# Edits to a nanobody against a HicB-like antitoxin

The target is the HicB-like antitoxin of toxin-antitoxin system domain-containing protein from Bacillaceae.

Target sequence (possibly one domain of the protein): MPMYKYYGVFSHDEGGVSVLFPDLKGCLTCGNDLKEAIEMSQDALGGYLLVSEKDNDDIPAPSSVKAIQVPEGASLIFVEVNTDNLRGAV

Starting nanobody, numbered sequentially along the chain: QVQLQESGGGLVQPGGSLRLSCAASGLTFSNYVMGWFRQAPGKEREFVAMIGWRFGVADYADSVKGRFTISRDNGKNTVYLQMDSLKPEDTAVYYCAAKGGGGSGGIRPRGFPSWGQGTQVTVSS

Computed backbone of the complex, before any changes:
């Protein structure tokens, strides 16, 4: 069962929250607040990984928390997705 | 209709610097992820840098990290690529690209529906 868990770096910016996944090049999003940013991060991570699976891309292993530099004032949140659910299980 | 126009390309010696600009129109600029891609002769278009919608979180290809800086000015609807410590392997046509916020596909060119015409960067002694 393809359950994926990656750390997102959640940064509070003017008017919202931005998200970057350090292990996944170009996987980024944002939200108006932390709750929306978490929801958007699950969607962004799922979409990124679904495309990666479809294309048979090499999917990097998640880094340990020690390997991730967290900017001052940012939060590191473990984001989990299941790509089978995104495919609609058909 | 989204239109993107690059500028700032040229000929530069190895170790030199260039700054590319991409002016955008026909869009609500702050709602778009902006990116730079490049294509050398005989090669596929490859990711260089991208900057997130609204707040400007950036990501880079490993080959340019630490040398190139992407930035955006939402007041001027412009994205920039500062290229420092240029190498001959950076020679390519550089393209500005845009996709709507929250778009999937990460760094793949086909994930970006909007493109500029390109600007040539040549790094040669």
């Amino acid at each position: 069962m393809p359950m994926y868990k990656y750390y997102g770096v959640f940064s509070h910016d003017e008017g919202g929250v931005s998200v970057l996944f350090p292990d996944l090049k170009g996987c980024l999003t944002c939200g108006n607040d932390l709750k929306e940013a978490i929801e958007m991060s699950q969607d962004a991570l799922g979409g990124y990984l679904l495309v990666s699976e479809k294309d048979n891309d090499d999917i990097p292993a998640p880094s340990s928390v020690k390997a991730i530099q967290v900017p001052e004032g940012a939060s590191l949140i473990f984001v989990e997705v299941n790509t089978d659910n995104l495919r609609g299980a058909v | 209709q989204v239109q993107l126009q690059e500028s700032g390309g040229g000929l530069v010696q190895p170790g030199g610097s260039l700054r590319l600009s991409c002016a955008a129109s026909g869009l609500t600029f702050s709602n778009y992820v902006m990116g730079w891609f490049r294509q050398a002769p005989g090669k596929e278009r490859e990711f260089v840098a991208m900057i997130g919608w609204r707040f400007g979180v950036a990501d880079y290809a490993d080959s340019v990290k630490g040398r190139f800086t992407i930035s955006r000015d939402n007041g001027k609807n412009t994205v920039y690529l500062q290229m420092d410590s240029l190498k001959p392997e950076d020679t390519a046509v550089y393209y500005c690209a845009a996709k709507g916020g929250g778009g999937s596909g990460g760094i793949r060119p086909r994930g970006f529906p909007s493109w500029g015409q390109g600007t040539q960067v040549t790094v040669s002694s």

All structures and binding outcomes below are computational predictions, and none has been measured.

Design 1. In terms of predicted binding, Gly102Tyr is an improvement over the starting nanobody. Gly102, in the binder's CDR3, has no steady target contact, whereas the tyrosine packs against target Met40. An aromatic ring suits the flexible, nonpolar methionine side chain, and this contact probably outweighs the loss of a hydrogen bond from binder Arg54 to the backbone of target Gly15. This design becomes the template, the best design so far and the basis for further edits.

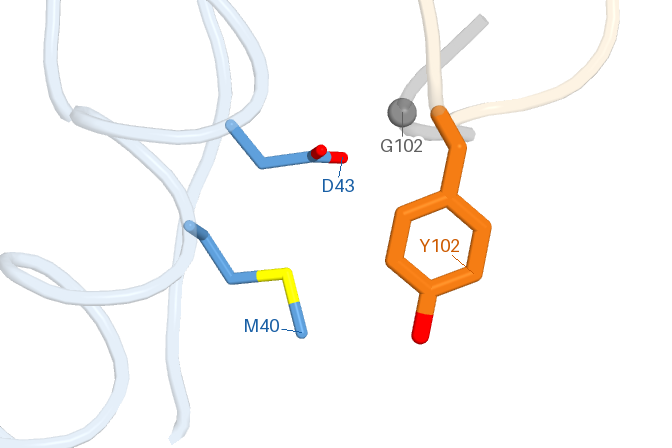
Gly102Tyr near target Met40 and Asp43, with the old side chain in gray, the new one in orange and target residues in blue. In every panel, a dashed line is a polar contact in that particular model; only those that persist from model to model count as bonds in the text.

Design 2. Under Val57Gly + Phe112Tyr, the interface is predicted to become stronger. In CDR2, Val57 rests on target Ser18, Leu20 and Leu28, while the glycine only grazes Leu28. CDR3 position 112 has no steady contact with either ring. Elsewhere, the backbone of binder Gly103 gains a hydrogen bond to target Asp43, and binder Ser104 bonds to the backbone of target Gly26 and Leu28. Some packing by binder Arg54, Asp59 and Ser104 is lost. A better-seated CDR3 may explain the gain, but neither edit can be credited alone. Both enter the template.

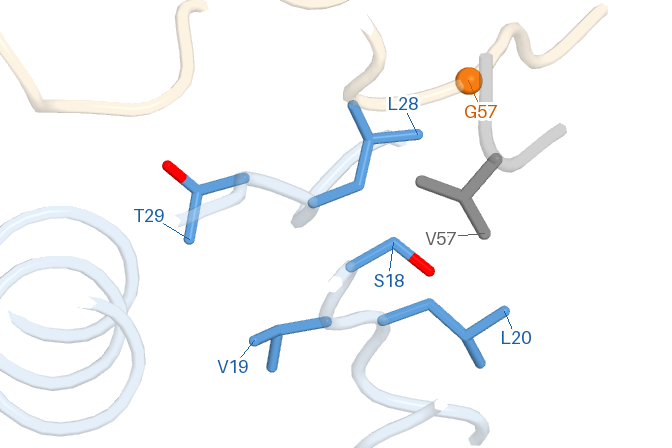
Val57Gly near target Ser18, Val19, Leu20, Leu28 and Thr29.

Design 3. The calculations indicate that Gly56Ser favors complex formation relative to the template. Gly56, in CDR2, makes only marginal contact with target Thr29 and Cys30. The serine packs against target Leu28, Thr29 and Cys30 and hydrogen-bonds to the Cys30 backbone, while binder Arg54 gains a salt bridge to target Glu36. A short hydroxyl side chain appears well matched to the backbone of this target strand. Ser56 is carried forward.

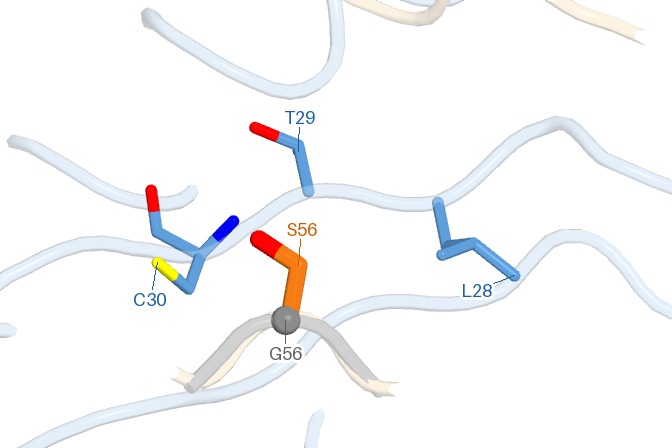
Gly56Ser beside target Leu28, Thr29 and Cys30.

Design 4. When Lys99Arg is compared with the template, the predicted advantage in binding lies with the template. The edit preserves the positive charge at this CDR3 position, and neither side chain steadily touches the target. The contacts do not explain the decline, and Lys99 is retained.

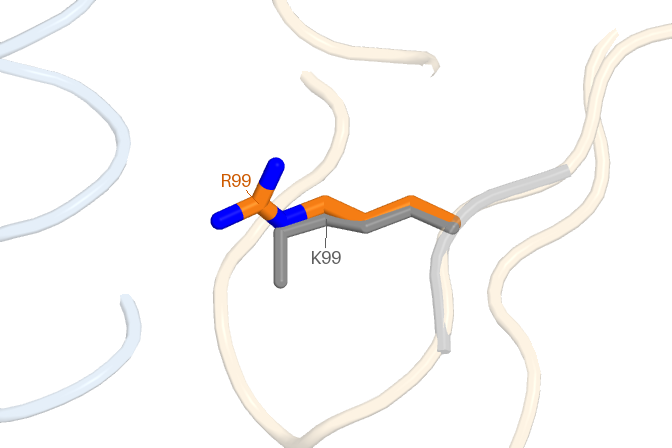
Lys99Arg, with no target residue close enough to be drawn.

Design 5. Given Ser56Asp, the binder is expected to fall far short of the template in binding. The serine's packing on target Leu28 to Cys30 and its backbone hydrogen bond have no counterpart to examine, because the variant yields no reliable bound structure. Aspartate is larger, charged and normally unable to donate a hydrogen bond, which plausibly suits it poorly to close contact with backbone carbonyls. Ser56 stays.

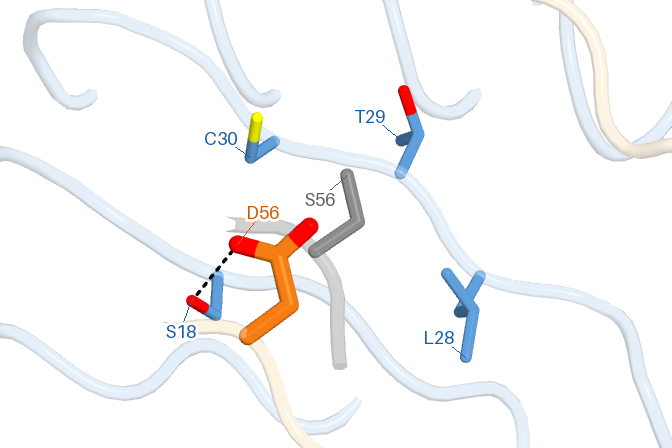
Ser56Asp with target Ser18, Leu28, Thr29 and Cys30.

Design 6. The binder bearing Gly111Val is predicted to hold the target less well than the template does. In CDR3, the valine turns a glancing contact with target Val51 into nonpolar packing, and binder Phe47 and Arg54 also gain packing. However, binder Ser104 loses its bond to the target Gly26 backbone, Ser56 leaves target Leu28, and the Arg54 salt bridge to target Glu36 opens. A branched residue may distort a loop that relies on glycine's flexibility. The edit is dropped.

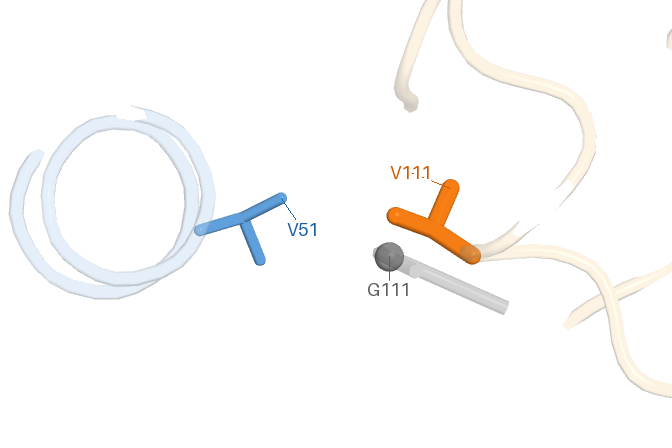
Gly111Val beside target Val51.

Design 7. In terms of predicted binding, Arg110Val is a large step backward from the template. Arg110, in CDR3, lies against Val51, Lys54 and Asp55 of a target helix and forms a salt bridge with Asp55. Valine, short and uncharged, only brushes Val51 and Asp55. Binder Phe47 gains packing on target Lys25, while Phe55 loses target Gly15 and Arg54 loses target Glu36. The missing reach and charge at position 110 are the likeliest causes, and Arg110 is kept.

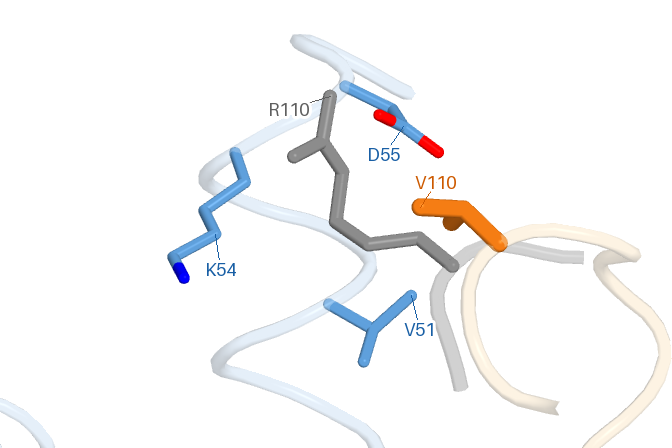
Arg110Val facing target Val51, Lys54 and Asp55.

Design 8. Under Ser56His, the modelled interface becomes much weaker. The histidine gives up the serine's contacts with target Leu28, Thr29 and Cys30 and lies against target Asp13 instead. Neighboring binder Phe55 loses its packing on target Gly16 and Val17, and the Arg54 salt bridge is again absent. The ring seems too large for the serine's site and appears to displace CDR2. The template is unchanged.

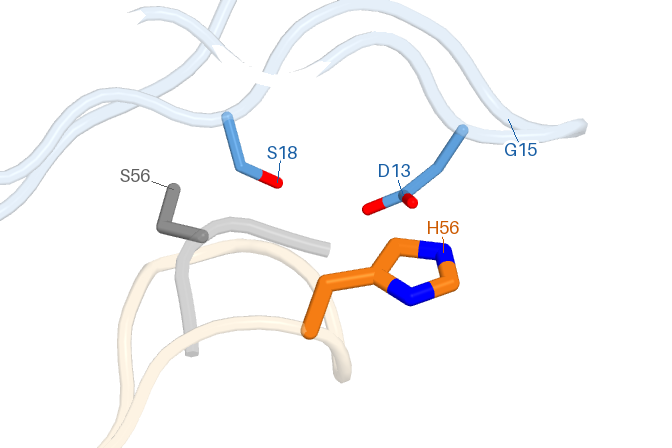
Ser56His near target Asp13, Gly15 and Ser18, with the old binder superimposed on the new pose.

Design 9. The calculations indicate that Arg108Tyr strongly disfavors complex formation. Arg108, in CDR3, packs against target Val51 and Asp57 and forms a salt bridge with Asp57. The tyrosine keeps that packing, extends it to target Tyr48 and Ser52, and hydrogen-bonds to Ser52, but it cannot pair charges. Binder Arg110 also loses target Val51, and Arg54 loses target Glu36. Broader contact evidently does not replace a positive charge beside this acidic residue. Arg108 remains.

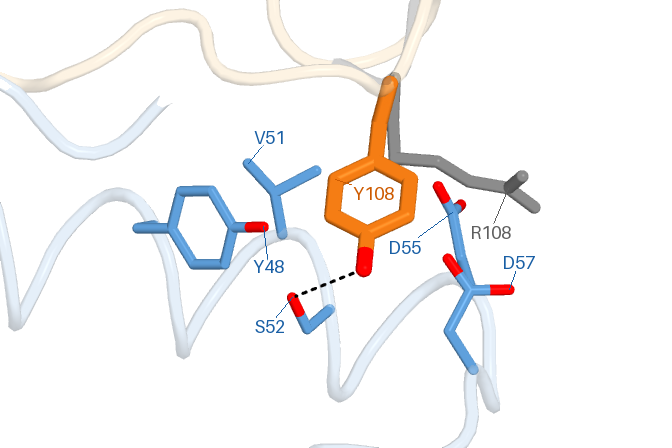
Arg108Tyr among target Tyr48, Val51, Ser52, Asp55 and Asp57.

Design 10. When Arg54Ile + Phe55Tyr is set against the template, the template has a large predicted advantage in binding. In its CDR2, Arg54 hydrogen-bonds to target Asn32 and pairs with Glu36, while Phe55 covers target Gly15 to Ser18 and Cys30. The variant cannot be placed on the target with confidence. Isoleucine can make neither polar interaction, and the tyrosine hydroxyl may crowd the ring's site, but the two effects cannot be separated. Neither edit is kept.

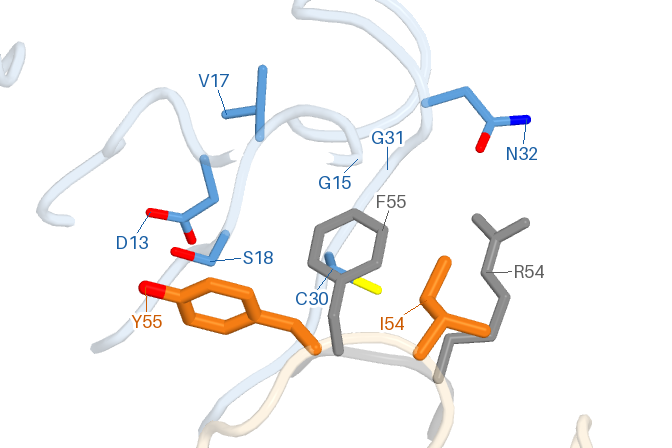
Arg54Ile + Phe55Tyr near target Gly15, Val17, Ser18, Cys30 and Asn32, with the variant superimposed on the earlier design's pose.

Design 11. Given Gly52Thr + Arg110Val, binding is expected to fall well below that of the template. Gly52, in CDR2, lightly touches target Leu28, and Arg110 supplies the salt bridge to target Asp55. No dependable complex emerges for the variant. Arg110Val alone produces a large decline in design 7, so it could account for this result, and the effect of Gly52Thr remains unknown. Both edits are discarded.

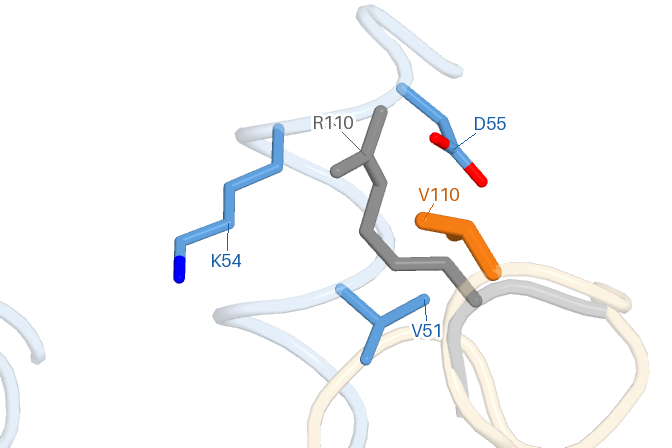
Arg110Val near target Val51, Lys54 and Asp55, with the variant superimposed on the earlier design's pose.

Design 12. The binder bearing Ser56Thr is predicted to grip the target far less well than the template does. Threonine still packs against target Leu28 and Thr29, but loses both the packing on Cys30 and the hydrogen bond to its backbone. Because threonine also has a hydroxyl, that group alone is insufficient. The extra methyl probably prevents the close approach or orientation that the bond requires. Ser56 is retained.

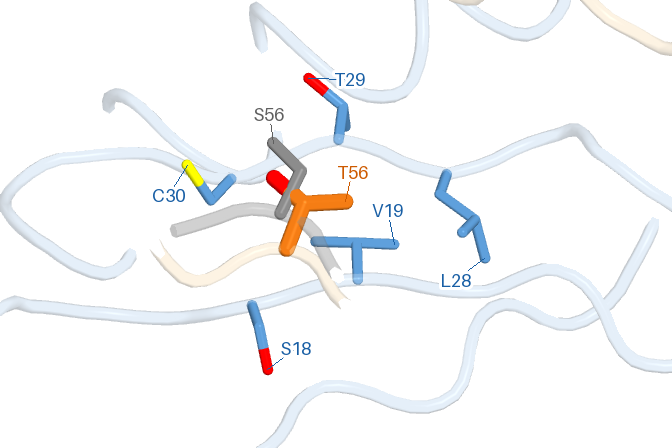
Ser56Thr with target Ser18, Val19, Leu28, Thr29 and Cys30.

Design 13. In terms of predicted binding, Asp59Leu is a major setback relative to the template. Asp59, in CDR2, forms a salt bridge with target Lys25, packs against target Gly26 and hydrogen-bonds to its backbone. With leucine, no trustworthy binding arrangement is found. Leucine is broadly similar in shape but offers neither charge nor a hydrogen-bond acceptor, suggesting that this target loop needs a polar, acidic partner. Asp59 stays.

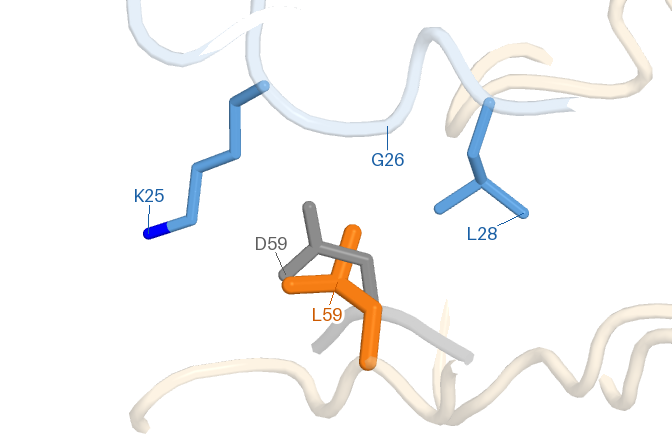
Asp59Leu near target Lys25, Gly26 and Leu28.

Design 14. Under Val33Ala, the interface is predicted to become stronger. Neither the template's valine nor the alanine at this CDR1 position has a steady target contact. Binder Phe47 and Asp59 gain packing on target Lys25, while Ser104 loses target Ala44 and Arg54 loses its salt bridge to target Glu36, which therefore seems dispensable. The smaller side chain may let nearby loops settle differently, although the contacts do not establish the cause. Ala33 joins the template.

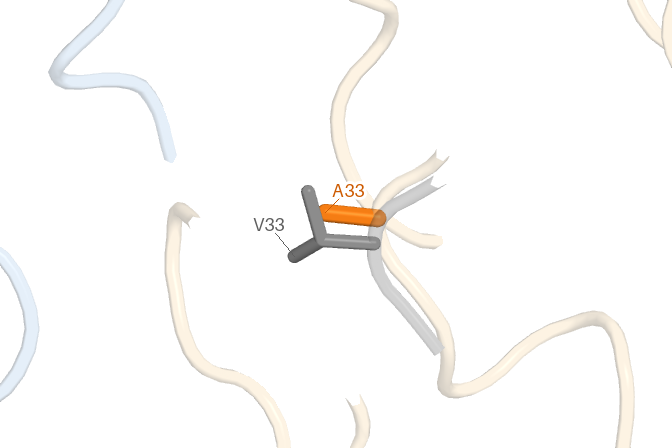
Val33Ala, with no target residue near enough to be shown.

Design 15. The calculations indicate that Ser56Gly + Gly103Tyr strongly disfavors complex formation. In the current template, Ser56 packs against target Leu28 to Cys30 and bonds to the backbone of both Thr29 and Cys30, whereas Gly103 in CDR3 has no steady contact. The variant gives no reliable bound structure. It removes the serine hydroxyl and adds bulk beside binder Ser104, and this design alone cannot apportion the loss. Neither edit is adopted.

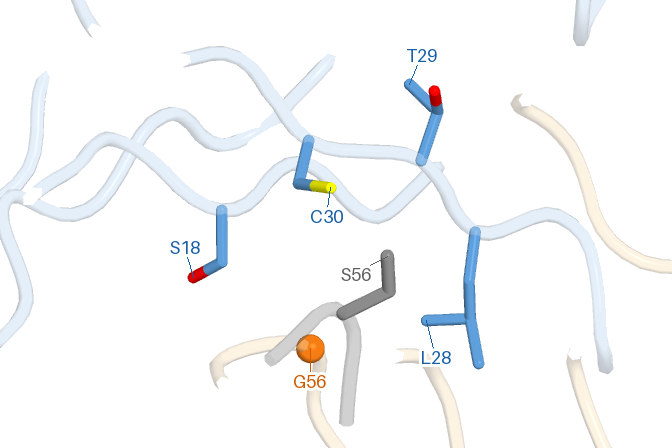
Ser56Gly with target Ser18, Leu28, Thr29 and Cys30.

Design 16. Between Trp53Tyr + Ser104Lys and the template, predicted binding favors the template by a wide margin. Trp53, in CDR2, hydrogen-bonds to target Thr29 and packs against Cys30 and Met40. Ser104, in CDR3, bonds to the backbone of target Gly26 and Leu28. The variant's placement is too uncertain to read contacts from. Tyrosine has a smaller ring and a differently placed donor, and lysine is long and charged, so either edit could be responsible. Both are set aside.

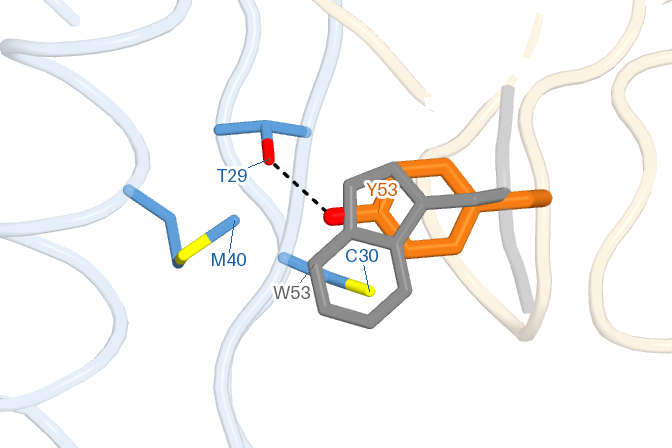
Trp53Tyr near target Thr29, Cys30 and Met40.

Design 17. Given Ser56Gly alone, the binder is expected to fall short of the template in binding. Glycine loses the serine's packing and hydrogen bonds along target Leu28 to Cys30, and new packing by binder Ser104 on target Cys27 apparently does not compensate. The result agrees with design 3. The decline is smaller than in design 15, which suggests that Gly103Tyr adds a penalty there. Ser56 is kept.

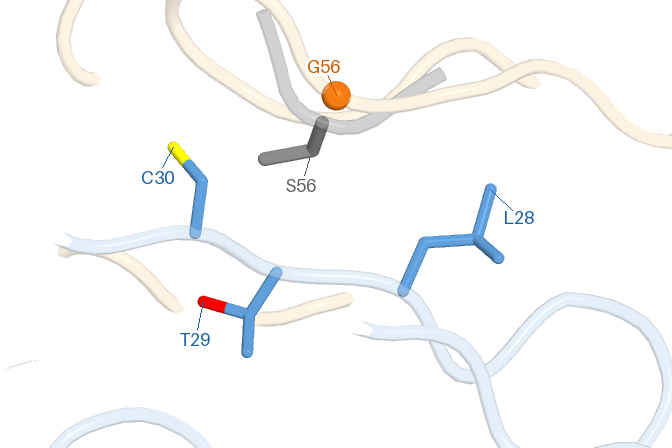
Ser56Gly beside target Leu28, Thr29 and Cys30.

Design 18. The binder bearing Ser56Met is predicted to adhere to the target much less well than the template does. Methionine loses all of the serine's contacts and only skims target Leu20. Binder Trp53 also loses its hydrogen bond to target Thr29 and its packing on Met40, although Ser104 gains packing on target Leu28. As with histidine, excess bulk appears to push CDR2 out of position. The edit is not retained.

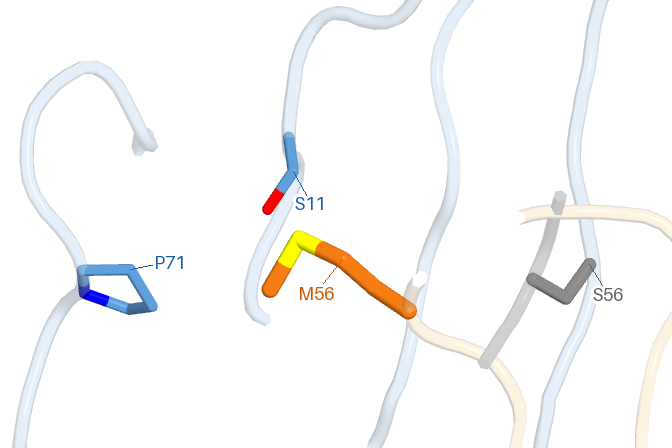
Ser56Met with target Ser11 and Pro71, showing the old binder superimposed on the new pose.

Design 19. In terms of predicted binding, Arg108Lys is neither a clear gain nor a clear loss relative to the template. Lysine preserves the packing on target Val51 and the salt bridge to Asp57, though packing on Asp57 is lost, as is the contact of binder Phe47 with target Lys25. Together with design 9, this suggests that a positive charge on a long side chain matters more than arginine specifically. The template keeps Arg108.

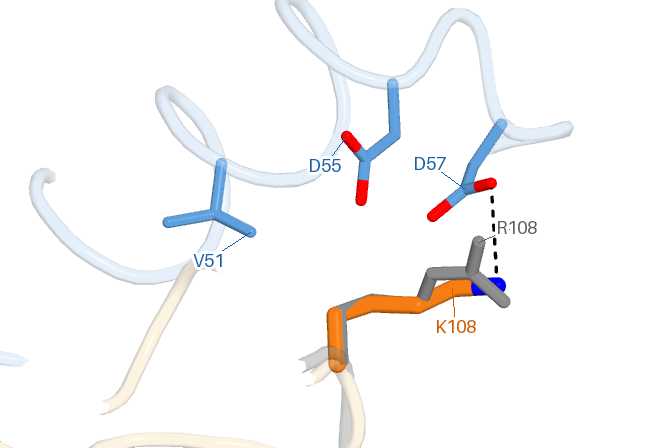
Arg108Lys near target Val51, Asp55 and Asp57.

The best design overall is design 14, which carries Val33Ala + Gly56Ser + Val57Gly + Gly102Tyr + Phe112Tyr. It is predicted to bind far better than the starting nanobody, and its modelled interface is of moderate confidence.

Final sequence: QVQLQESGGGLVQPGGSLRLSCAASGLTFSNYAMGWFRQAPGKEREFVAMIGWRFSGADYADSVKGRFTISRDNGKNTVYLQMDSLKPEDTAVYYCAAKGGYGSGGIRPRGYPSWGQGTQVTVSS

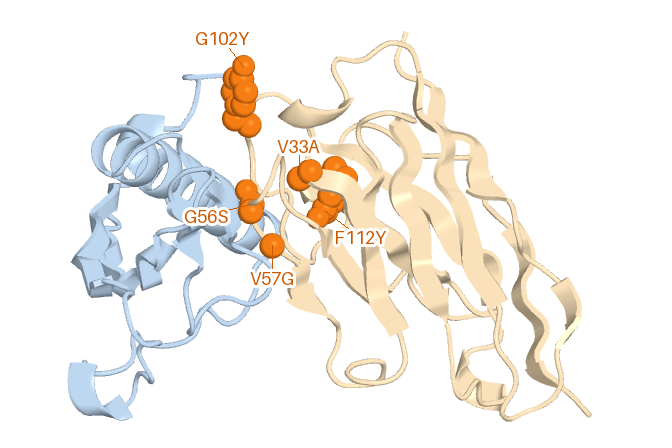
The whole final complex, with the target in pale blue, the binder in pale orange and side chains that differ from the start as orange spheres.

Against this target, the predictions favor a close fit along the Leu28 to Cys30 strand, with complementary charges nearby. Binder position 56 is best served by serine, which is small enough to fit and hydrogen-bonds to the strand's backbone. Glycine does worse, and aspartate, histidine, threonine and methionine do far worse. Binder Ser104 also bonds to target backbone, while Trp53 and Phe55 supply aromatic packing and Arg54 bonds to target Asn32. These residues are edited only in pairs, so their individual importance is less certain. Tyrosine at binder position 102 is favored over glycine against target Met40.

For charge, the predictions favor aspartate at binder position 59 opposite target Lys25, which also pairs with framework Asp62. They favor long, positive side chains facing target Asp55 and Asp57, namely arginine at binder position 110 and either arginine or lysine at 108. Smaller residues at binder positions 33 and 57 accompany predicted gains, although the latter is tested only together with Phe112Tyr. The changes to avoid are uncharged replacements at positions 59, 108 and 110, anything larger than serine at 56, arginine at 99, valine at 111 and probably tyrosine at 103. Added packing does not appear to pay when it costs one of the key salt bridges or hydrogen bonds to the target's backbone.